The target is a type II toxin-antitoxin system YhaV family toxin from a Gemmatimonadota bacterium.

Target sequence: MPRSRKPPPAPERNGWRLYAWTEFARQLAALRSEVEELRRRDPSTYERHPKTKLLAAVRRLILEVIPRDPGAEEFRQGSTLGPAHRHWFRAKFSQRFRLFYRFHSARKIIIYTWMNDESTLRKHGSKRDPYSLFRTMIERGTPPSDFDDLLRQSGSLNLPD

Starting minibinder: MDYTEAMKFVLANIDFVDNKDFKKFFKLYHEAYLSGDPKKIKKFEKFYKKLKKKAEKRKKAAQ

The two are predicted to dock like this:
Amino acid sequence: MPRSRKPPPAPERNGWRLYAWTEFARQLAALRSEVEELRRRDPSTYERHPKTKLLAAVRRLILEVIPRDPGAEEFRQGSTLGPAHRHWFRAKFSQRFRLFYRFHSARKIIIYTWMNDESTLRKHGSKRDPYSLFRTMIERGTPPSDFDDLLRQSGSLNLPD
Amino acid sequence: MDYTEAMKFVLANIDFVDNKDFKKFFKLYHEAYLSGDPKKIKKFEKFYKKLKKKAEKRKKAAQ
Repeated sequence: MPRSRKPPPAPERNGWRLYAWTEFARQLAALRSEVEELRRRDPSTYERHPKTKLLAAVRRLILEVIPRDPGAEEFRQGSTLGPAHRHWFRAKFSQRFRLFYRFHSARKIIIYTWMNDESTLRKHGSKRDPYSLFRTMIERGTPPSDFDDLLRQSGSLNLPD
Repeated sequence: MDYTEAMKFVLANIDFVDNKDFKKFFKLYHEAYLSGDPKKIKKFEKFYKKLKKKAEKRKKAAQ
């Protein structure tokens, strides 16, 4: 591809421009690759596989549910990540999964940052639960707490069919 | 290079990876992943190998 080609513009849903922090983009690409391999090996049954259902749930969440109202009360984690981190939001899905994100109301930008996998499913008080792990990550500055720094480490959300 | 396995290792062993190594891991990991550049991939792999050994040693020493 020519060097001068710009990345595609962020998709827009309900007036919100959608971005992915580098790690979320990688997680999403990896999940899509797993589902594509399942489809290649078992095209008649892959749609029932848990990974295929997980991808469908994540797609609906990031393209439809969250952009409807990213600040909705159901997405507020309060002080679960610690009192300094109330500006982080999360969506609960598939009972034990969490997807963490931020948004900027004036700029109409949503940045999806990280989701847990099965090895970090929620358990109360566990250092391996998604809240505990994500809190450790943000306290170490990765993802960064500054919105512009986070956006600089993010690209347009990419969800080709 | 298996980026998913590297990230899984670091997150599973986060208590044995100091802040400096954690930040450098993400920087090199993202540079390698985003670019696909063989030199950046080799740099990341070399760093990850050292990080993994250091974390395993700390974990063993803690038990």

All structures and effects on binding described here come from computer prediction, not from measurement.

The first step is L11F, in the binder's first helix, where Leu11 rests against the target's Trp114, Leu133 and Met137. The mutation is predicted to weaken binding. Phe11 keeps Trp114 and Met137 but loses Leu133, so a rigid ring probably fits this hydrophobic patch less well. The starting design remains the baseline.

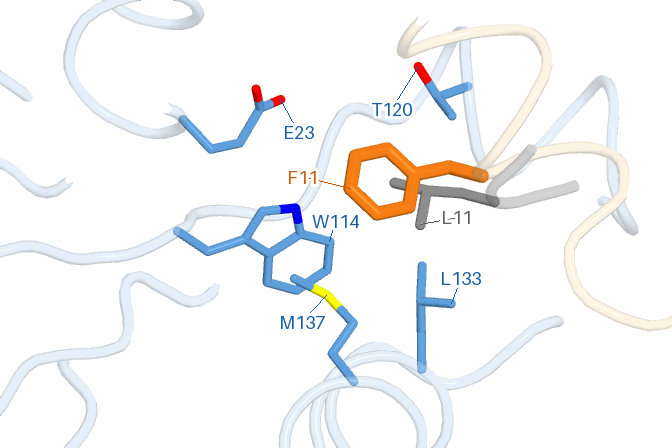
L11F near Trp114, Leu133 and Met137, with the old side chain gray, the new one orange and target residues blue. Dashes in these pictures mark polar contacts in a single prediction; some don't hold up in repeat predictions, and the text doesn't count them.

K8H replaces a first-helix lysine that only grazes the target's Asp117. This is predicted to strengthen binding. His8 packs against the target's His124, and the binder's Ala12 gains contacts with His124 and Ser126. A compact ring may settle beside this helix more readily than a flexible, charged chain. K8H joins the baseline.

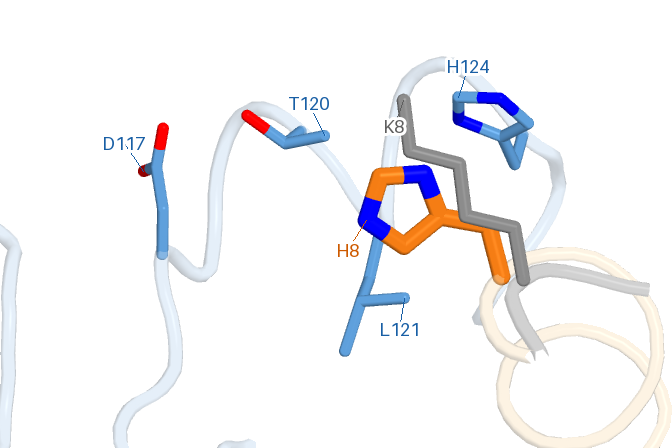
K8H with the target's Asp117, Thr120, Leu121 and His124.

Next door, M7Y changes a methionine lying against the target's Glu23. Predicted binding is about the same. Tyr7 keeps that contact and hydrogen-bonds to the target's Gln27 and Trp114, but the binder's Phe26 loses Trp21, which may offset the gain. The mutation is set aside.

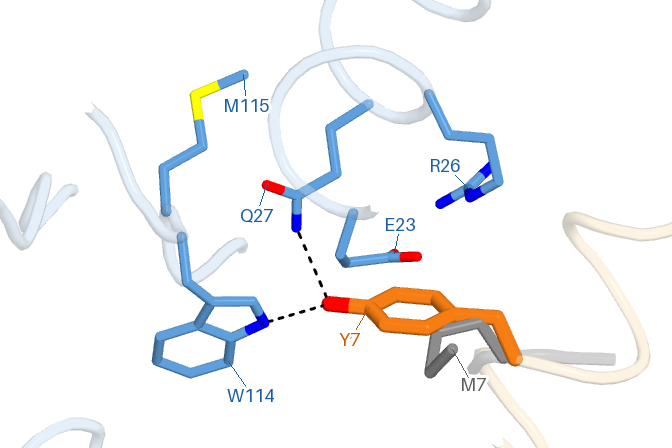
M7Y with the target's Glu23, Gln27 and Trp114.

M7Y+Y33W repeats that change and adds one in the second helix, where Tyr33 leans on the target's Arg26. The pair is predicted to strengthen binding, and both enter the baseline. Trp33 spreads across Thr22, Ala25 and Arg26, Tyr7 makes the same bonds as before, and the binder's His8 gains a hydrogen bond to Asp117. Since M7Y alone was neutral, the broader tryptophan ring is the likely cause, though it may need Tyr7.

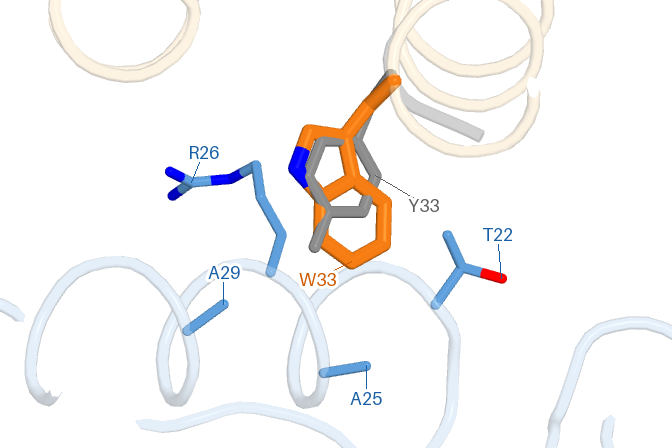
Y33W with the target's Thr22, Ala25 and Arg26.

H8N+H30A removes a histidine from each helix. His8 bonds to the target's Asp117 and touches Thr120 and His124, while His30 sits against Trp21, Thr22 and Glu23, hydrogen-bonding to the glutamate. The combination is predicted to weaken binding greatly and is dropped. The binder shifts position, Asn8 finds no stable partner, and Ala30 touches only Thr22 and Gln153. Either ring, or both, may have been holding the binder in place.

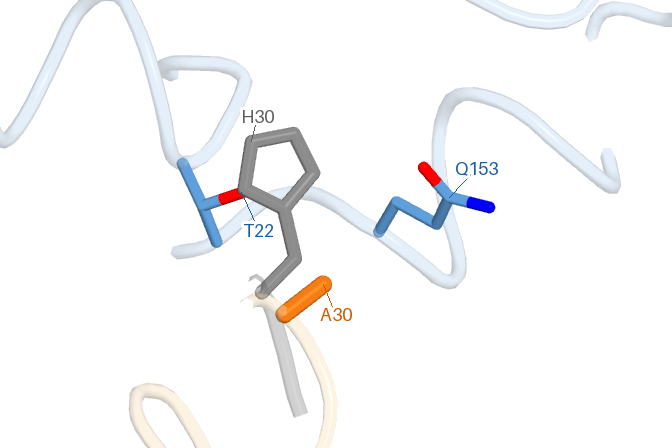
H30A with the target's Thr22 and Gln153, the old binder overlaid on the new pose.

A12G removes the first-helix methyl group that meets the target's His124. The prediction is essentially unchanged. Gly12 only brushes Leu121 and His124 through Ser126, suggesting that the methyl contributes little. The baseline keeps alanine.

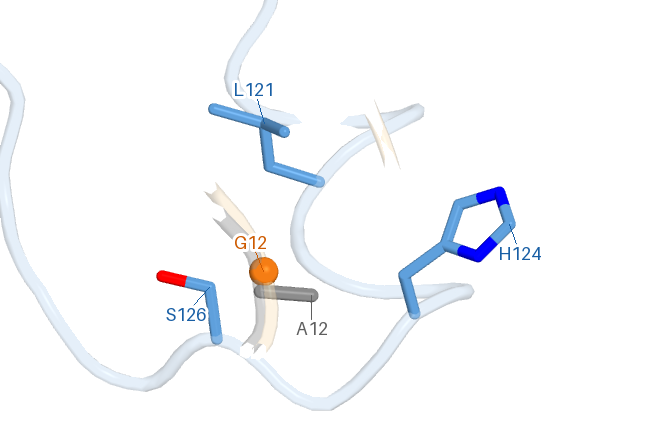
A12G with the target's Leu121, His124 and Ser126.

L11Y returns to Leu11, which now contacts the target's Leu121 and Leu133. It is predicted to weaken binding sharply, so leucine stays. Tyr11 packs against Trp114, Leu133 and Met137 and hydrogen-bonds to Glu23 and Trp114, yet the binder's His8 loses Thr120 and its His30 loses Trp21. As with phenylalanine, the ring seems a poor fit, and new hydrogen bonds do not rescue it.

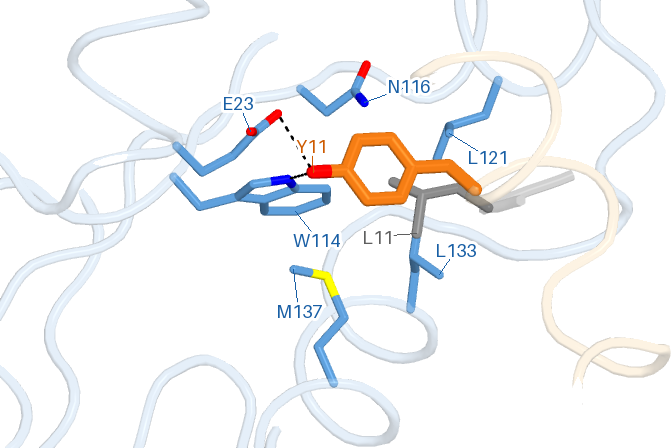
L11Y with the target's Glu23, Trp114, Leu133 and Met137.

In the second helix, K23V shortens a lysine that lies along the target's Arg140. This, too, is predicted to weaken binding and is discarded. Val23 hardly reaches Arg140 or Thr142, and the binder's His8 and Tyr29 lose their bonds to Asp117 and Glu23, respectively. Valine's short reach and low helix propensity could both matter.

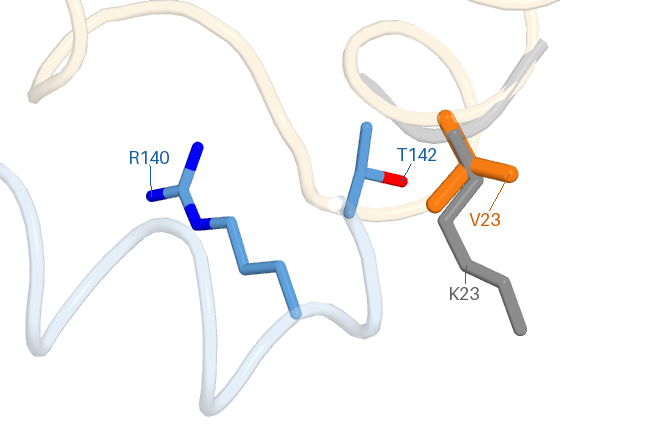
K23V with the target's Arg140 and Thr142.

H8E+A12H alters both binder residues that touch the target's His124, with His8 also contacting Thr120 and bonding to Asp117. Together they are predicted to weaken binding, and neither is kept. His12 still meets His124, but Glu8 retains only Thr120. A carboxylate near Asp117 is plausibly unfavorable, although the two mutations cannot be separated here.

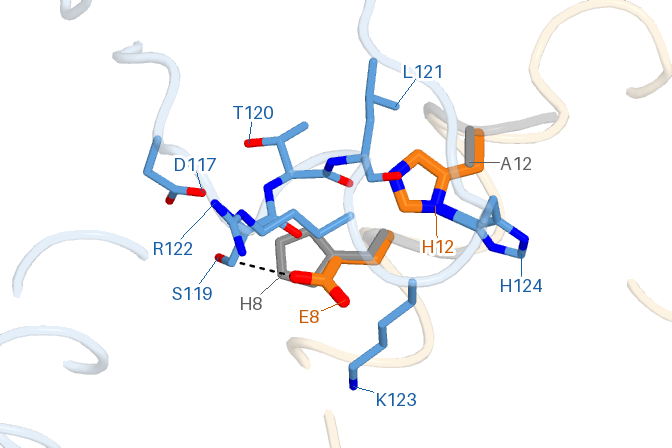
H8E+A12H with the target's Asp117, Thr120 and His124.

Y7R replaces the tyrosine that packs against the target's Glu23 and bonds to Gln27 and Trp114. The change is predicted to weaken binding severely, and the baseline stands. Arg7 forms a salt bridge with Glu23, but both tyrosine bonds disappear, and the binder's His30 and His8 let go of Glu23 and Asp117. Arginine may compete with His30 for the glutamate, while placing positive charge near the target's Arg26.

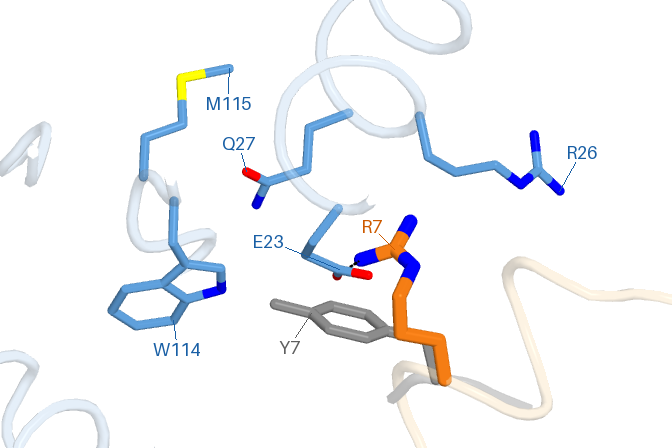
Y7R with the target's Glu23, Arg26, Gln27 and Trp114.

Y29W enlarges a second-helix tyrosine that both packs against and hydrogen-bonds to the target's Glu23 and Arg26. It is predicted to weaken binding and is not retained. Trp29 keeps only the Arg26 packing. Elsewhere, the binder's Thr4 loses its bond to Arg26, His8 its bond to Asp117, and Leu34 its contact with Thr22, so the bulky ring may disturb how both helices sit.

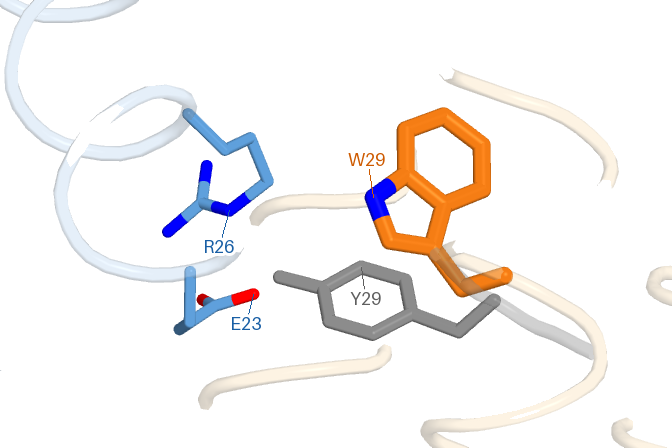
Y29W with the target's Glu23 and Arg26.

Y29M puts a flexible chain in place of the same tyrosine, with its bonds to Glu23 and Arg26. This is predicted to strengthen binding, and it enters the baseline. Met29 also touches only Arg26, but now the binder's Tyr7 reaches Arg26 and its Phe26 reaches Glu23. The tyrosine's hydrogen bonds appear dispensable, and a slimmer side chain probably lets its neighbors close in.

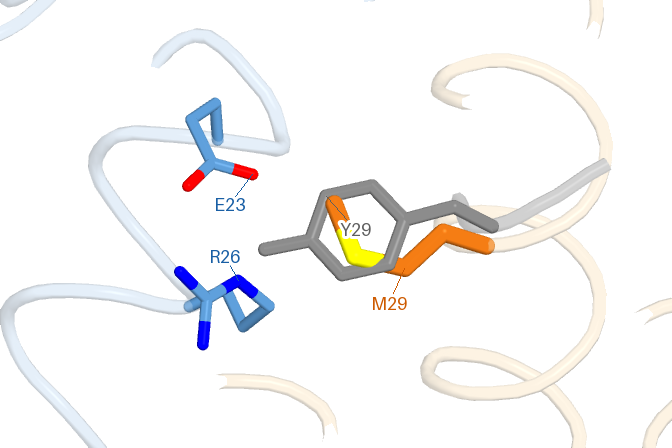
Y29M with the target's Glu23 and Arg26.

E5Q+Y7H changes two first-helix residues: Glu5, which skims the target's Lys123, and Tyr7, which contacts Glu23, Arg26, Gln27 and Trp114. Predicted binding holds roughly level, and the baseline is unchanged. Gln5 has no lasting contact, while His7 keeps Glu23 and the Trp114 bond. New contacts from the binder's Tyr3, Leu11 and Ala12 may make up for the losses, which include the bond from His8 to Asp117.

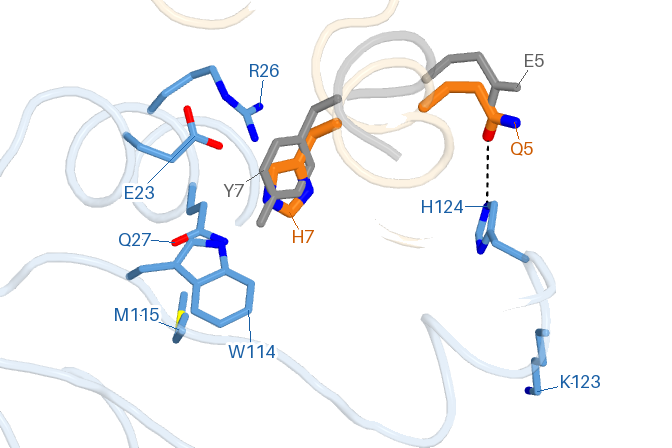
E5Q+Y7H with the target's Glu23, Trp114 and Lys123.

K23R revisits Lys23, which in this baseline only just reaches the target's Arg140 and Thr142. No real change in binding is predicted, so lysine stays. Arg23 lies against Arg140 and hydrogen-bonds to its backbone, to no apparent benefit. Unlike valine, it preserves a long, charged, helix-friendly side chain, which may be all this position needs.

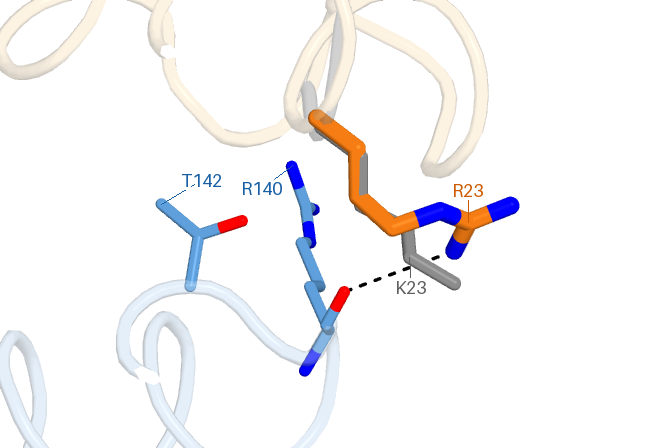
K23R with the target's Arg140 and Thr142.

H8F+I14P changes His8, now bonded to the target's Asp117 and Thr120, and Ile14, a loop residue touching Thr136 with a backbone bond to Arg140. The pair is predicted to weaken binding and is left out. Phe8 packs against Asp117, Thr120, Leu121 and His124 but cannot hydrogen-bond. Pro14 keeps the backbone bond and trades Thr136 for Arg128, while the binder's Thr4 loses Arg26. Lost polar contacts or a stiffened loop could be responsible.

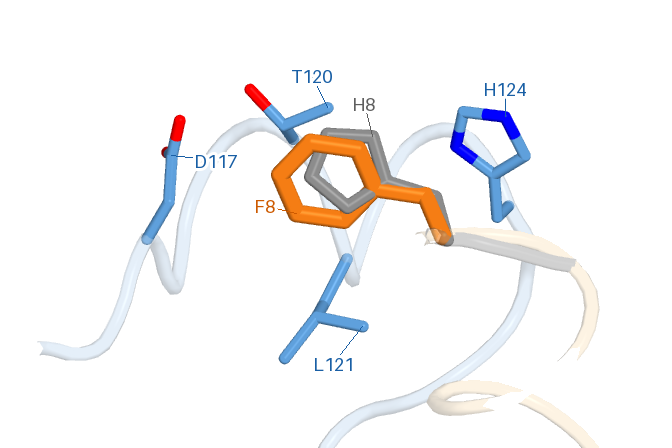
H8F with the target's Asp117, Thr120, Leu121 and His124.

Y7T strips away the ring that packs against the target's Glu23 and Arg26 and bonds to Gln27 and Trp114. Binding is predicted to stay about the same, and tyrosine is kept. Thr7 hydrogen-bonds to Arg26, and the binder's Tyr3, His8 and Leu11 pick up Arg26, Leu121 and Trp114, respectively. Neighbors seem able to compensate for a smaller residue here.

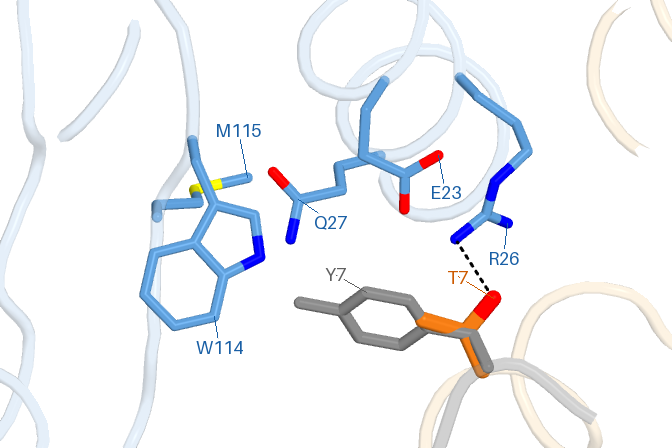
Y7T with the target's Glu23, Arg26, Gln27 and Trp114.

The best design carries M7Y+K8H+Y29M+Y33W. It is predicted to bind far more strongly than the starting design, with a confidently modelled interface.

Final sequence: MDYTEAYHFVLANIDFVDNKDFKKFFKLMHEAWLSGDPKKIKKFEKFYKKLKKKAEKRKKAAQ

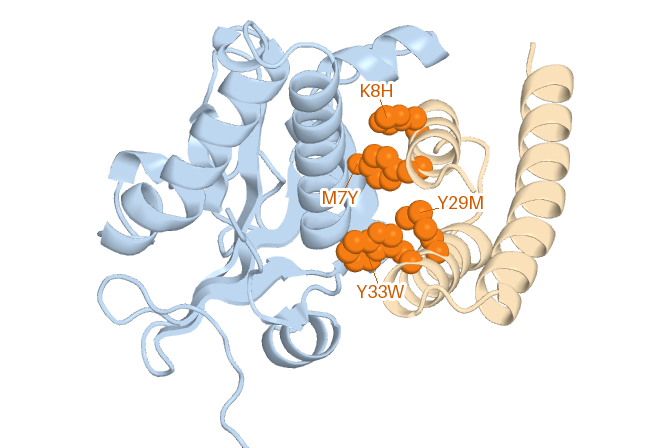
The final complex, with the target pale blue, the binder pale orange and the side chains that differ from the start as orange spheres.

The predictions favor a binder that covers the target's Trp21 to Arg26 stretch with its second helix and reaches Asp117 to His124 with its first. The clearest preferences on the binder are histidine at 8, beside Asp117 and Thr120, flexible methionine at 29 against Arg26, and probably broad tryptophan at 33, across Thr22, Ala25 and Arg26. His30 is worth preserving, although it was only changed alongside His8. The backbones of the binder's Ile14 and Val17 hold Arg140, and its Phe22 covers Met137, Arg140 and Thr142, contacts whose importance was never isolated.

Position 7 appears to tolerate varied uncharged side chains, position 12 takes alanine or glycine, and position 23 suits lysine or arginine. The predictions argue against aromatic rings in place of Leu11, arginine at 7, valine at 23 and tryptophan at 29. On this surface, an added hydrogen bond or salt bridge seems to matter less than a side chain that fits without displacing its neighbors.